User: A binder to a bacterial DUF960 domain-containing protein faces a mixed chemical problem: an open strand edge whose backbone needs hydrogen-bond partners, beside a surface where greasy and charged side chains mingle. How does this 66-residue minibinder approach it?

Target: MEQTSRSLFPLVNIWLDETPTSFTHAFLERLDYEWMIEIVNPYPIPIMETKEFILNISIEQADGMTFSSIPIESYNIEVGNEFTIYRFHMYPPA

Starting binder: MVRINLQKRGLFIIINYQVDASEEEAKRILDELRDGAIKEFGRLGYEAIKVEQKPHTLLVILRKLQ

Here is the predicted structure of the unmutated complex.
Amino acid sequence: MEQTSRSLFPLVNIWLDETPTSFTHAFLERLDYEWMIEIVNPYPIPIMETKEFILNISIEQADGMTFSSIPIESYNIEVGNEFTIYRFHMYPPA
Amino acid sequence: MVRINLQKRGLFIIINYQVDASEEEAKRILDELRDGAIKEFGRLGYEAIKVEQKPHTLLVILRKLQ
């Protein structure tokens, strides 16, 4: 039986570009080739509220670890009636 | 429902929009999103090379100048 490594890190602070962003839940998933950040109910809602596209993301993990200005390679946004979900994909920072 | 996908491919930015609403409401939303994308990426040195708008979807492809 192989053990899986823990790859999910809860986030306590997020900056989309330089804009502080609140949220209900957010986490970082670290995979070998890519990082993925999922944000539930971000506010302000990027693109729709600020009319700016997101090019970089900065984060603070619950354990205090921080990463600044990580370039975003792609993202998906779903703005629905009950939930707004953002998923950002990026290369692992050096 | 509004769905947006943005991808960076070398010198290109590729944006796909989908709006699940009436054709009238989708047009208003997509018109605004189209103009905003061209304006904001224009400020960042990109030129729109393709804009394909359908009743519920929008494709914008931008290329970095220089």
């Amino acid at each position: 039986m192989e053990q899986t490594s823990r790859s999910l890190f809860p986030l306590v602070n997020i900056w989309l570009d330089e804009t502080p962003t609140s949220f209900t839940h957010a986490f970082l998933e670290r995979l070998d080739y890519e990082w993925m950040i999922e944000i539930v109910n971000p506010y302000p809602i990027p693109i729709m509220e600020t009319k700016e596209f997101i090019l970089n993301i900065s984060i603070e993990q619950a354990d205090g670890m921080t990463f600044s200005s990580i370039p975003i390679e792609s993202y998906n946004i779903e703005v629905g009636n009950e939930f707004t979900i953002y998923r950002f994909h990026m290369y692992p920072p050096a | 429902m509004v769905r947006i996908n943005l991808q960076k491919r070398g010198l290109f930015i590729i944006i796909n929009y989908q709006v699940d609403a009436s054709e009238e409401e989708a047009k208003r939303i997509l018109d605004e999103l189209r103009d905003g994308a061209i304006k904001e990426f224009g400020r960042l040195g990109y030129e729109a090379i393709k804009v394909e708008q359908k009743p519920h979807t929008l494709l914008v492809i931008l290329r970095k100048l220089q």

Expert: Its first strand pairs with the target's strand from Glu73 to Val79, while side chains from its sheet and helix cover target Ile47, Met48 and Phe53. Every structure and outcome here is a computed prediction, unverified by measurement. Each mutant is built on and compared with the reference, the best binder so far.

User: Would isoleucine in place of Leu44 be a gain or a loss for binding?

Expert: Probably neither, so the reference stays. On the binder's helix, Leu44 has no lasting contact with the target. Isoleucine reaches target Phe53, but that extra touch brings no evident benefit.

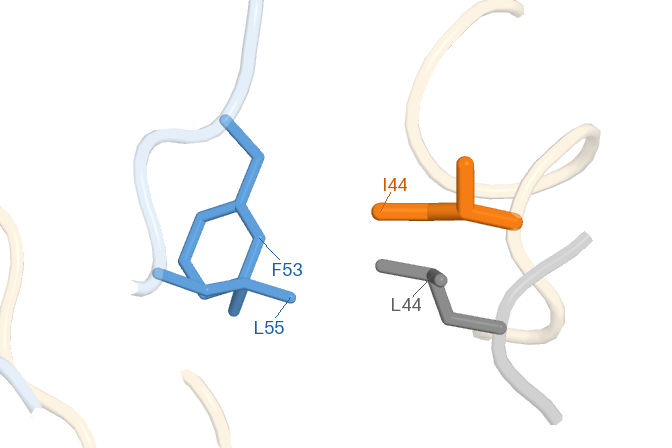
Isoleucine in place of Leu44 near target Phe53 and Leu55, with the old side chain gray, the new one orange and target residues blue. The close-ups each come from a single predicted structure, whose polar contacts are dashed; a bond that most other predictions lack is treated as absent in the text.

User: Would methionine in place of both Val2 and Ile4, with phenylalanine in place of Arg3, hurt how the binder sticks?

Expert: Yes, it's predicted to hurt badly. Val2 and Ile4 make backbone hydrogen bonds with target Val79 and Ile77, and the mutant has no reliable placement. Losing two beta-branched residues, which favor strands, may loosen that pairing, though the replacements aren't separated.

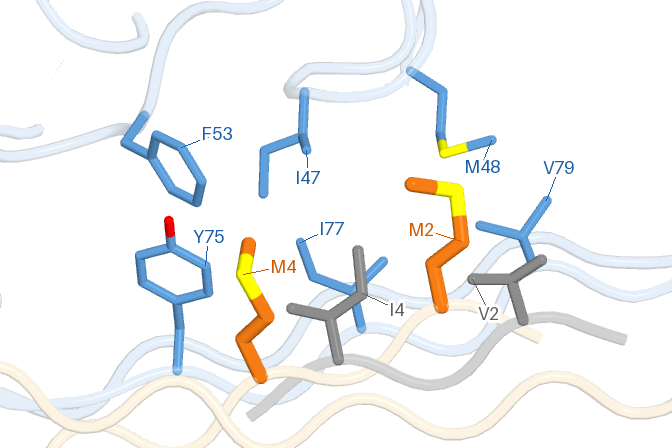
Methionine in place of Ile4 and Val2, overlaid on the reference pose by target Ile47, Met48, Ile77 and Val79.

User: How would binding shift with valine in place of Leu6?

Expert: It would probably not shift, and leucine stays. Both residues rest against target Phe53 and Tyr75 and keep the backbone bond to Tyr75, so the smaller hydrophobic side chain seems sufficient.

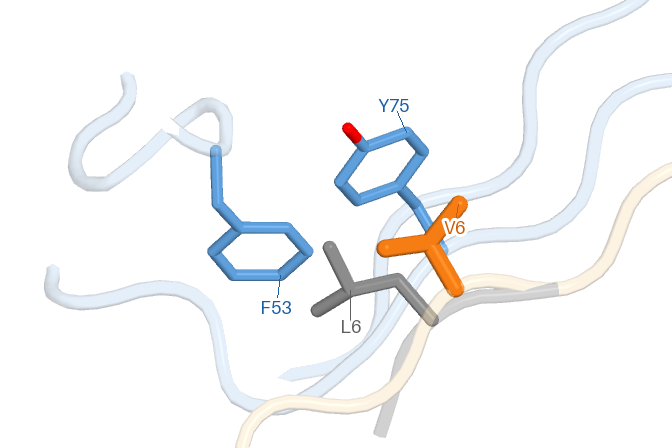
Valine in place of Leu6, beside target Phe53 and Tyr75.

User: Could tyrosine in place of Met1, valine in place of Ala37 and proline in place of Leu44 boost affinity?

Expert: No, they likely reduce it. Ala37 sits against target Phe53 in the reference, while the mutant's placement is uncertain. Valine might crowd that spot, or proline might disturb the helix.

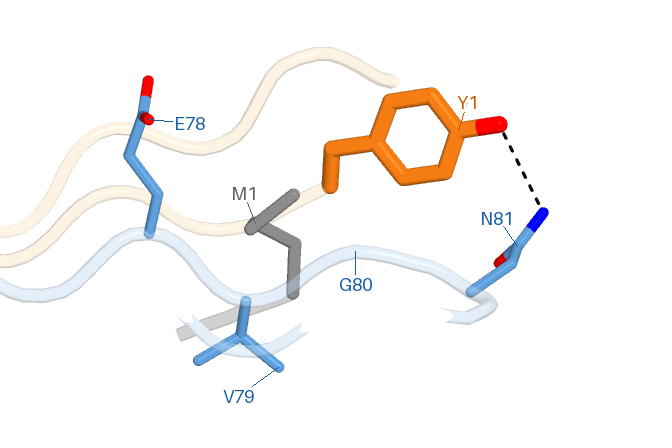
Tyrosine in place of Met1, near target Glu78, Val79 and Gly80.

User: With glutamine in place of Glu40, would binding suffer?

Expert: No, it should improve greatly, and this becomes the reference. On the helix, Glu40 only grazes the target's Lys51 to Phe53 loop. Glutamine settles against target Glu52 and Phe53 and hydrogen-bonds to the latter's backbone. Its neutral amide can donate a hydrogen bond, unlike a carboxylate, and plausibly avoids repelling Glu52. Binder Ile4 and Tyr17 also close onto target Phe53.

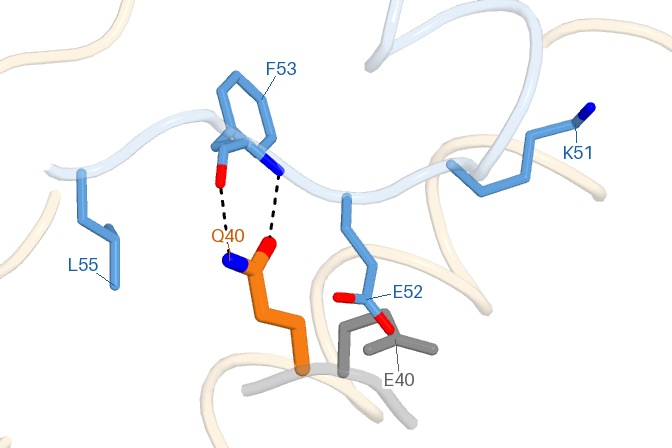
Glutamine in place of Glu40, beside target Lys51, Glu52 and Phe53.

User: Would lysine in place of Val2, tryptophan in place of Ile4 and serine in place of Gln40 be a gain or a loss?

Expert: A large predicted loss, with no dependable bound arrangement. Tryptophan may be too bulky for Ile4's space against target Phe53 and Ile77, and serine too short to make glutamine's hydrogen bond.

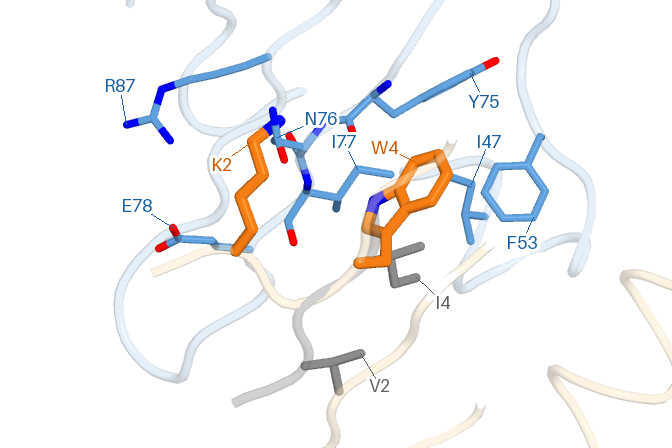
Tryptophan in place of Ile4 and lysine in place of Val2, overlaid on the reference pose by target Ile47, Phe53 and Ile77.

User: Would phenylalanine in place of Leu33 hurt binding?

Expert: No, it should help, actually, and it carries forward. Leucine at this helix position merely brushes target Ile47, Met48 and Lys51. The larger ring lies against them, presumably filling space along their nonpolar surfaces, including lysine's hydrocarbon stem.

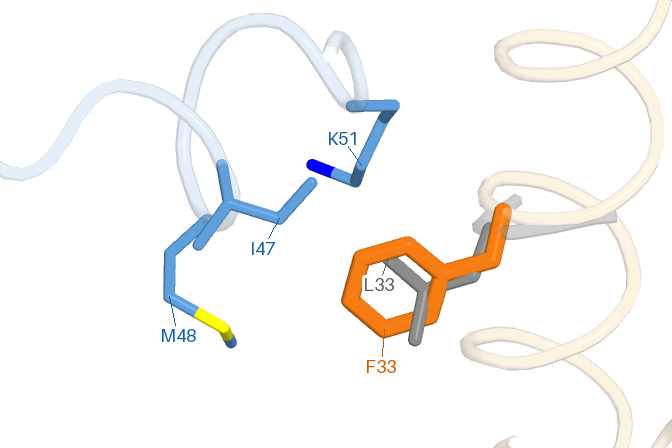
Phenylalanine in place of Leu33, with target Ile47, Met48 and Lys51.

User: How would binding shift with isoleucine in place of Val2, lysine in place of Arg3 and aspartate in place of Glu32?

Expert: It would probably strengthen, making this the reference. Ile2 keeps its backbone pairing and reaches target Met48. Lys3 largely gives up arginine's contact with target Glu78, and Asp32 stays against target Lys51 without glutamate's salt bridge. Added hydrophobic burial may outweigh those losses, but no single replacement can take the credit.

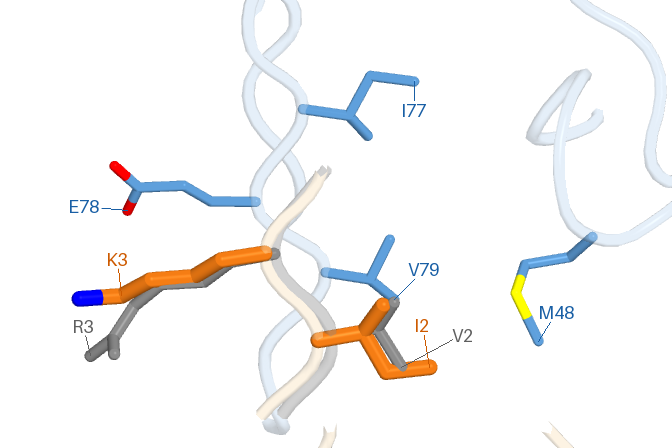
Isoleucine in place of Val2 and lysine in place of Arg3, near target Met48, Glu78 and Val79.

User: Could isoleucine in place of Asp32 boost affinity?

Expert: No, it likely reduces it. Both side chains lean on target Lys51, so packing doesn't explain the difference. A negative charge near that lysine may help even without a salt bridge.

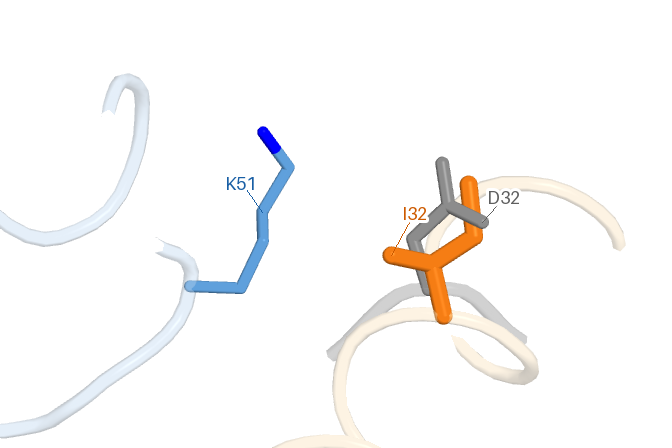
Isoleucine in place of Asp32, beside target Lys51.

User: If the binder had glutamine in place of Gly36, would binding suffer?

Expert: Yes, it's expected to suffer severely. Glycine skims target Lys51 and Glu52, whereas glutamine finds no stable partner. Other contacts rearrange, with binder Ile4 and Tyr17 leaving target Phe53. Having no side chain here may let the helix sit close to the loop.

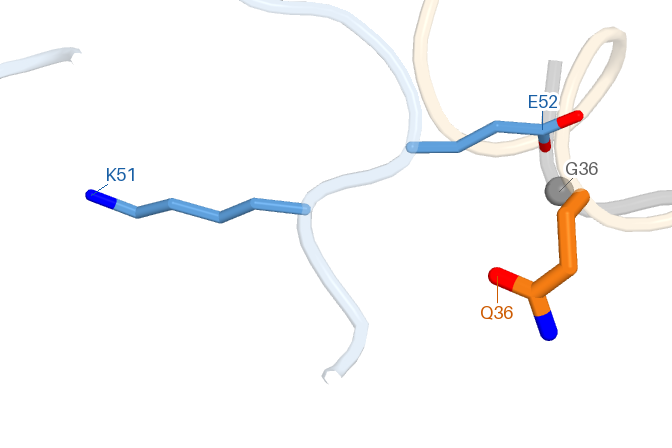
Glutamine in place of Gly36, near target Lys51 and Glu52.

User: Would leucine in place of Ile2 be a gain or a loss?

Expert: A predicted loss. Leucine keeps the contact with target Met48 and adds packing against target Val79, but binder Ile4 stops packing against target Ile77. Isoleucine's beta branch may hold the strand in a better shape.

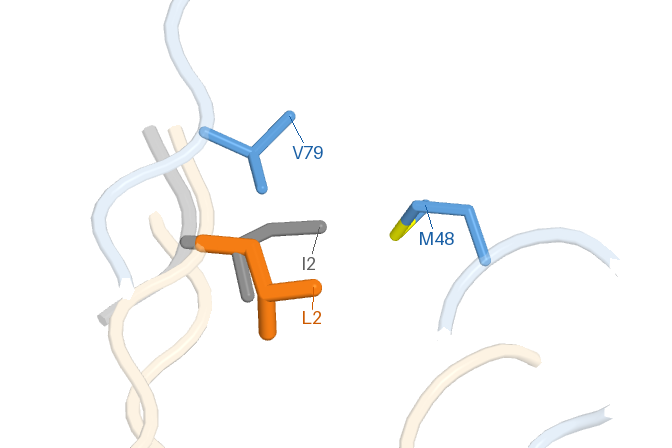
Leucine in place of Ile2, with target Met48 and Val79.

User: Would leucine in place of Met1 hurt how the binder sticks?

Expert: Yes, it's predicted to hurt. Methionine at the strand's tip lies on target Gly80. Leucine holds no such contact, and the binder sits differently, so a purely local explanation is uncertain.

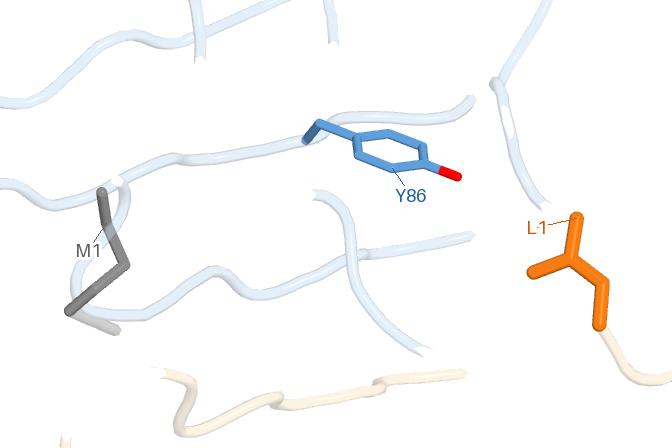
Leucine in place of Met1, with the old binder overlaid on the new pose and target Tyr86 drawn.

User: How would binding shift with arginine in place of Ile2, methionine in place of Lys8 and lysine in place of Gly36?

Expert: It would likely weaken sharply. Arg2 loses target Met48, Met8 trades a hydrogen bond to target Ile72's backbone for contact with target Leu55, and Lys36 meets target Thr50. Binder Ile4, Ile15 and Tyr17 all leave target Phe53. This resembles the other Gly36 mutant, though any of these replacements could contribute.

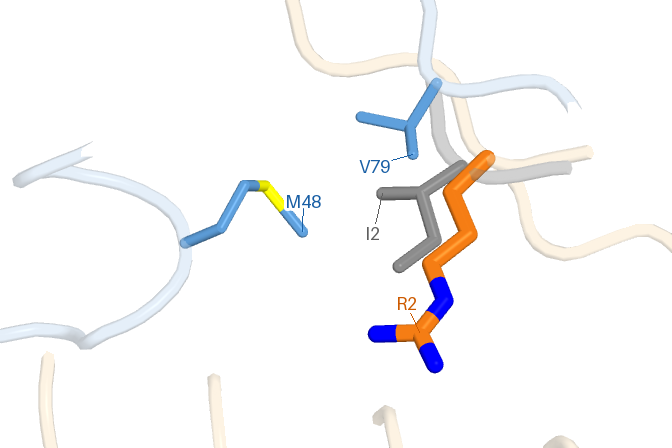
Arginine in place of Ile2, near target Met48 and Val79.

User: Could leucine in place of Asn5 boost affinity?

Expert: No, it likely reduces it greatly. In mid-strand, asparagine hydrogen-bonds to target Asn76 and the backbone of target Tyr75. Leucine's side chain can do neither, which may be why no convincing complex emerges.

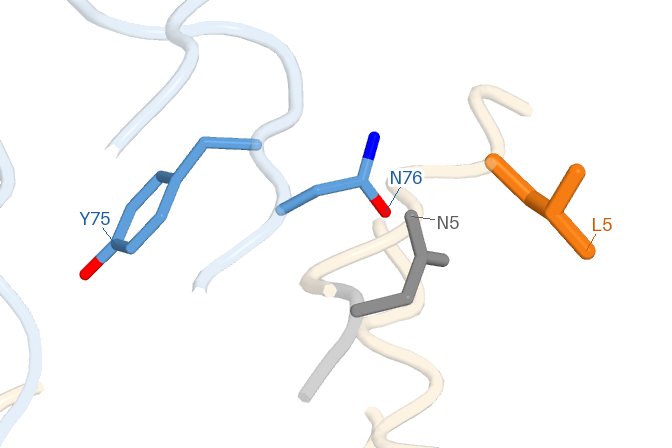
Leucine in place of Asn5, overlaid on the reference pose by target Tyr75 and Asn76.

User: With serine in place of Ile4, histidine in place of Leu6 and asparagine in place of Asp32, would binding suffer?

Expert: Yes, heavily, by prediction. Ile4 and Leu6 both cover target Phe53, and Ile4 also meets target Ile47 and Ile77. The mutant's position is unresolved, but polar side chains would plausibly suit that greasy patch poorly.

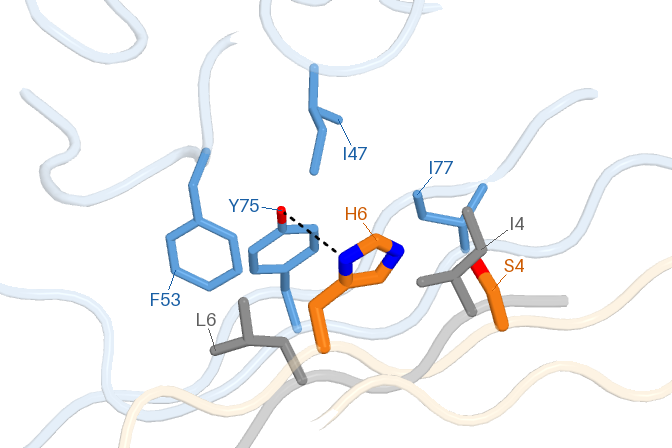
Histidine in place of Leu6 and serine in place of Ile4, overlaid on the reference pose by target Ile47, Phe53, Tyr75 and Ile77.

User: Would tyrosine in place of Phe33 be a gain or a loss?

Expert: A large loss is expected. The ring still meets target Ile47 and Lys51 but loses target Met48, and Ile4's side chain slips off target Ile77. The added hydroxyl may lack room, or be costly to bury there.

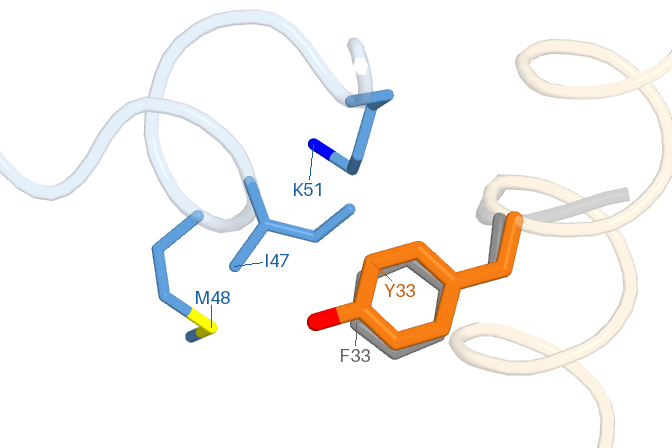
Tyrosine in place of Phe33, with target Ile47, Met48 and Lys51.

User: Would glutamate in place of Ile2, threonine in place of Ile4 and arginine in place of Gln7 hurt binding?

Expert: Yes, it's predicted to hurt a great deal. In the reference, the isoleucines cover target Met48, Ile47 and Phe53, and Gln7 rests on target Ser74. The mutant has no trustworthy pose, perhaps because it strips away that hydrophobic cover.

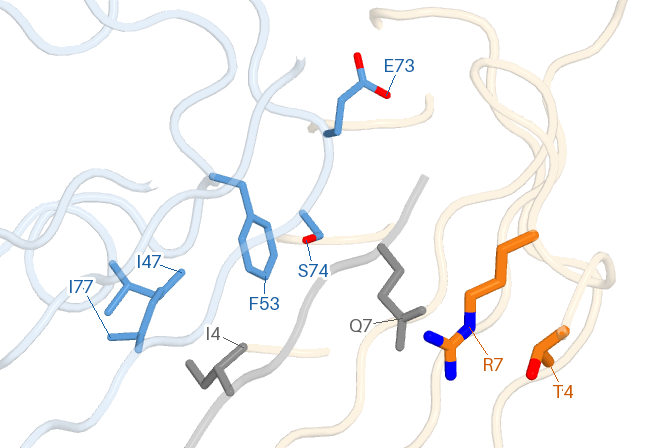
Threonine in place of Ile4 and arginine in place of Gln7, overlaid on the reference pose by target Ile47, Phe53, Ser74 and Ile77.

User: How would binding shift with threonine in place of Met1, phenylalanine in place of Lys3 and lysine in place of Gln7?

Expert: It would likely weaken. Met1's contact with target Gly80 and Gln7's with target Ser74 disappear, and the binder adopts another pose in which none of the new residues engages consistently. Their individual effects can't be separated.

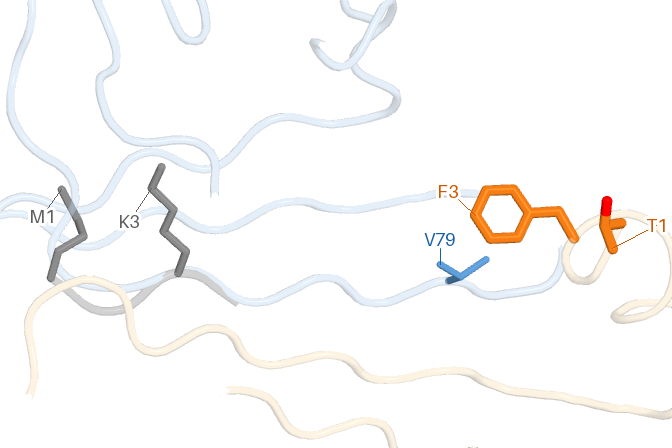
Threonine in place of Met1 and phenylalanine in place of Lys3, with the old binder overlaid on the new pose and target Val79 drawn.

User: Which design comes out best overall?

Expert: The one carrying Ile2, Lys3, Asp32, Phe33 and Gln40, which has a confidently modelled interface and is predicted to bind far better than the start.

Final binder: MIKINLQKRGLFIIINYQVDASEEEAKRILDDFRDGAIKQFGRLGYEAIKVEQKPHTLLVILRKLQ

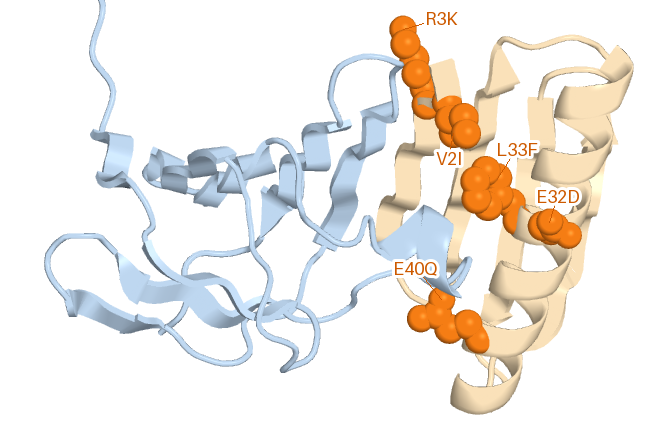
The final complex, with the target pale blue, the binder pale orange and side chains that differ from the start as orange spheres.

User: So what does this target want from a binder?

Expert: The predictions favor a strand paired along target Glu73 to Val79, with methionine at binder position 1, isoleucines at 2 and 4, a hydrogen-bonding asparagine at 5, and leucine or valine at 6. Target Phe53 is the hub, surrounded by binder Ile4, Leu6, Ile15, Tyr17, Gln40 and Phe41.

On the helix, they favor glutamine at 40 to bond with the target loop's backbone, phenylalanine at 33 against target Ile47 and Met48, glycine at 36, and probably an acidic residue at 32 beside target Lys51. They argue against glutamate at 40, a ring hydroxyl at 33, long side chains at 36 and leucine at 1, 2 or 5. Polar or charged residues at 2, 4 and 6 also look unfavorable, though that evidence comes only from combined replacements.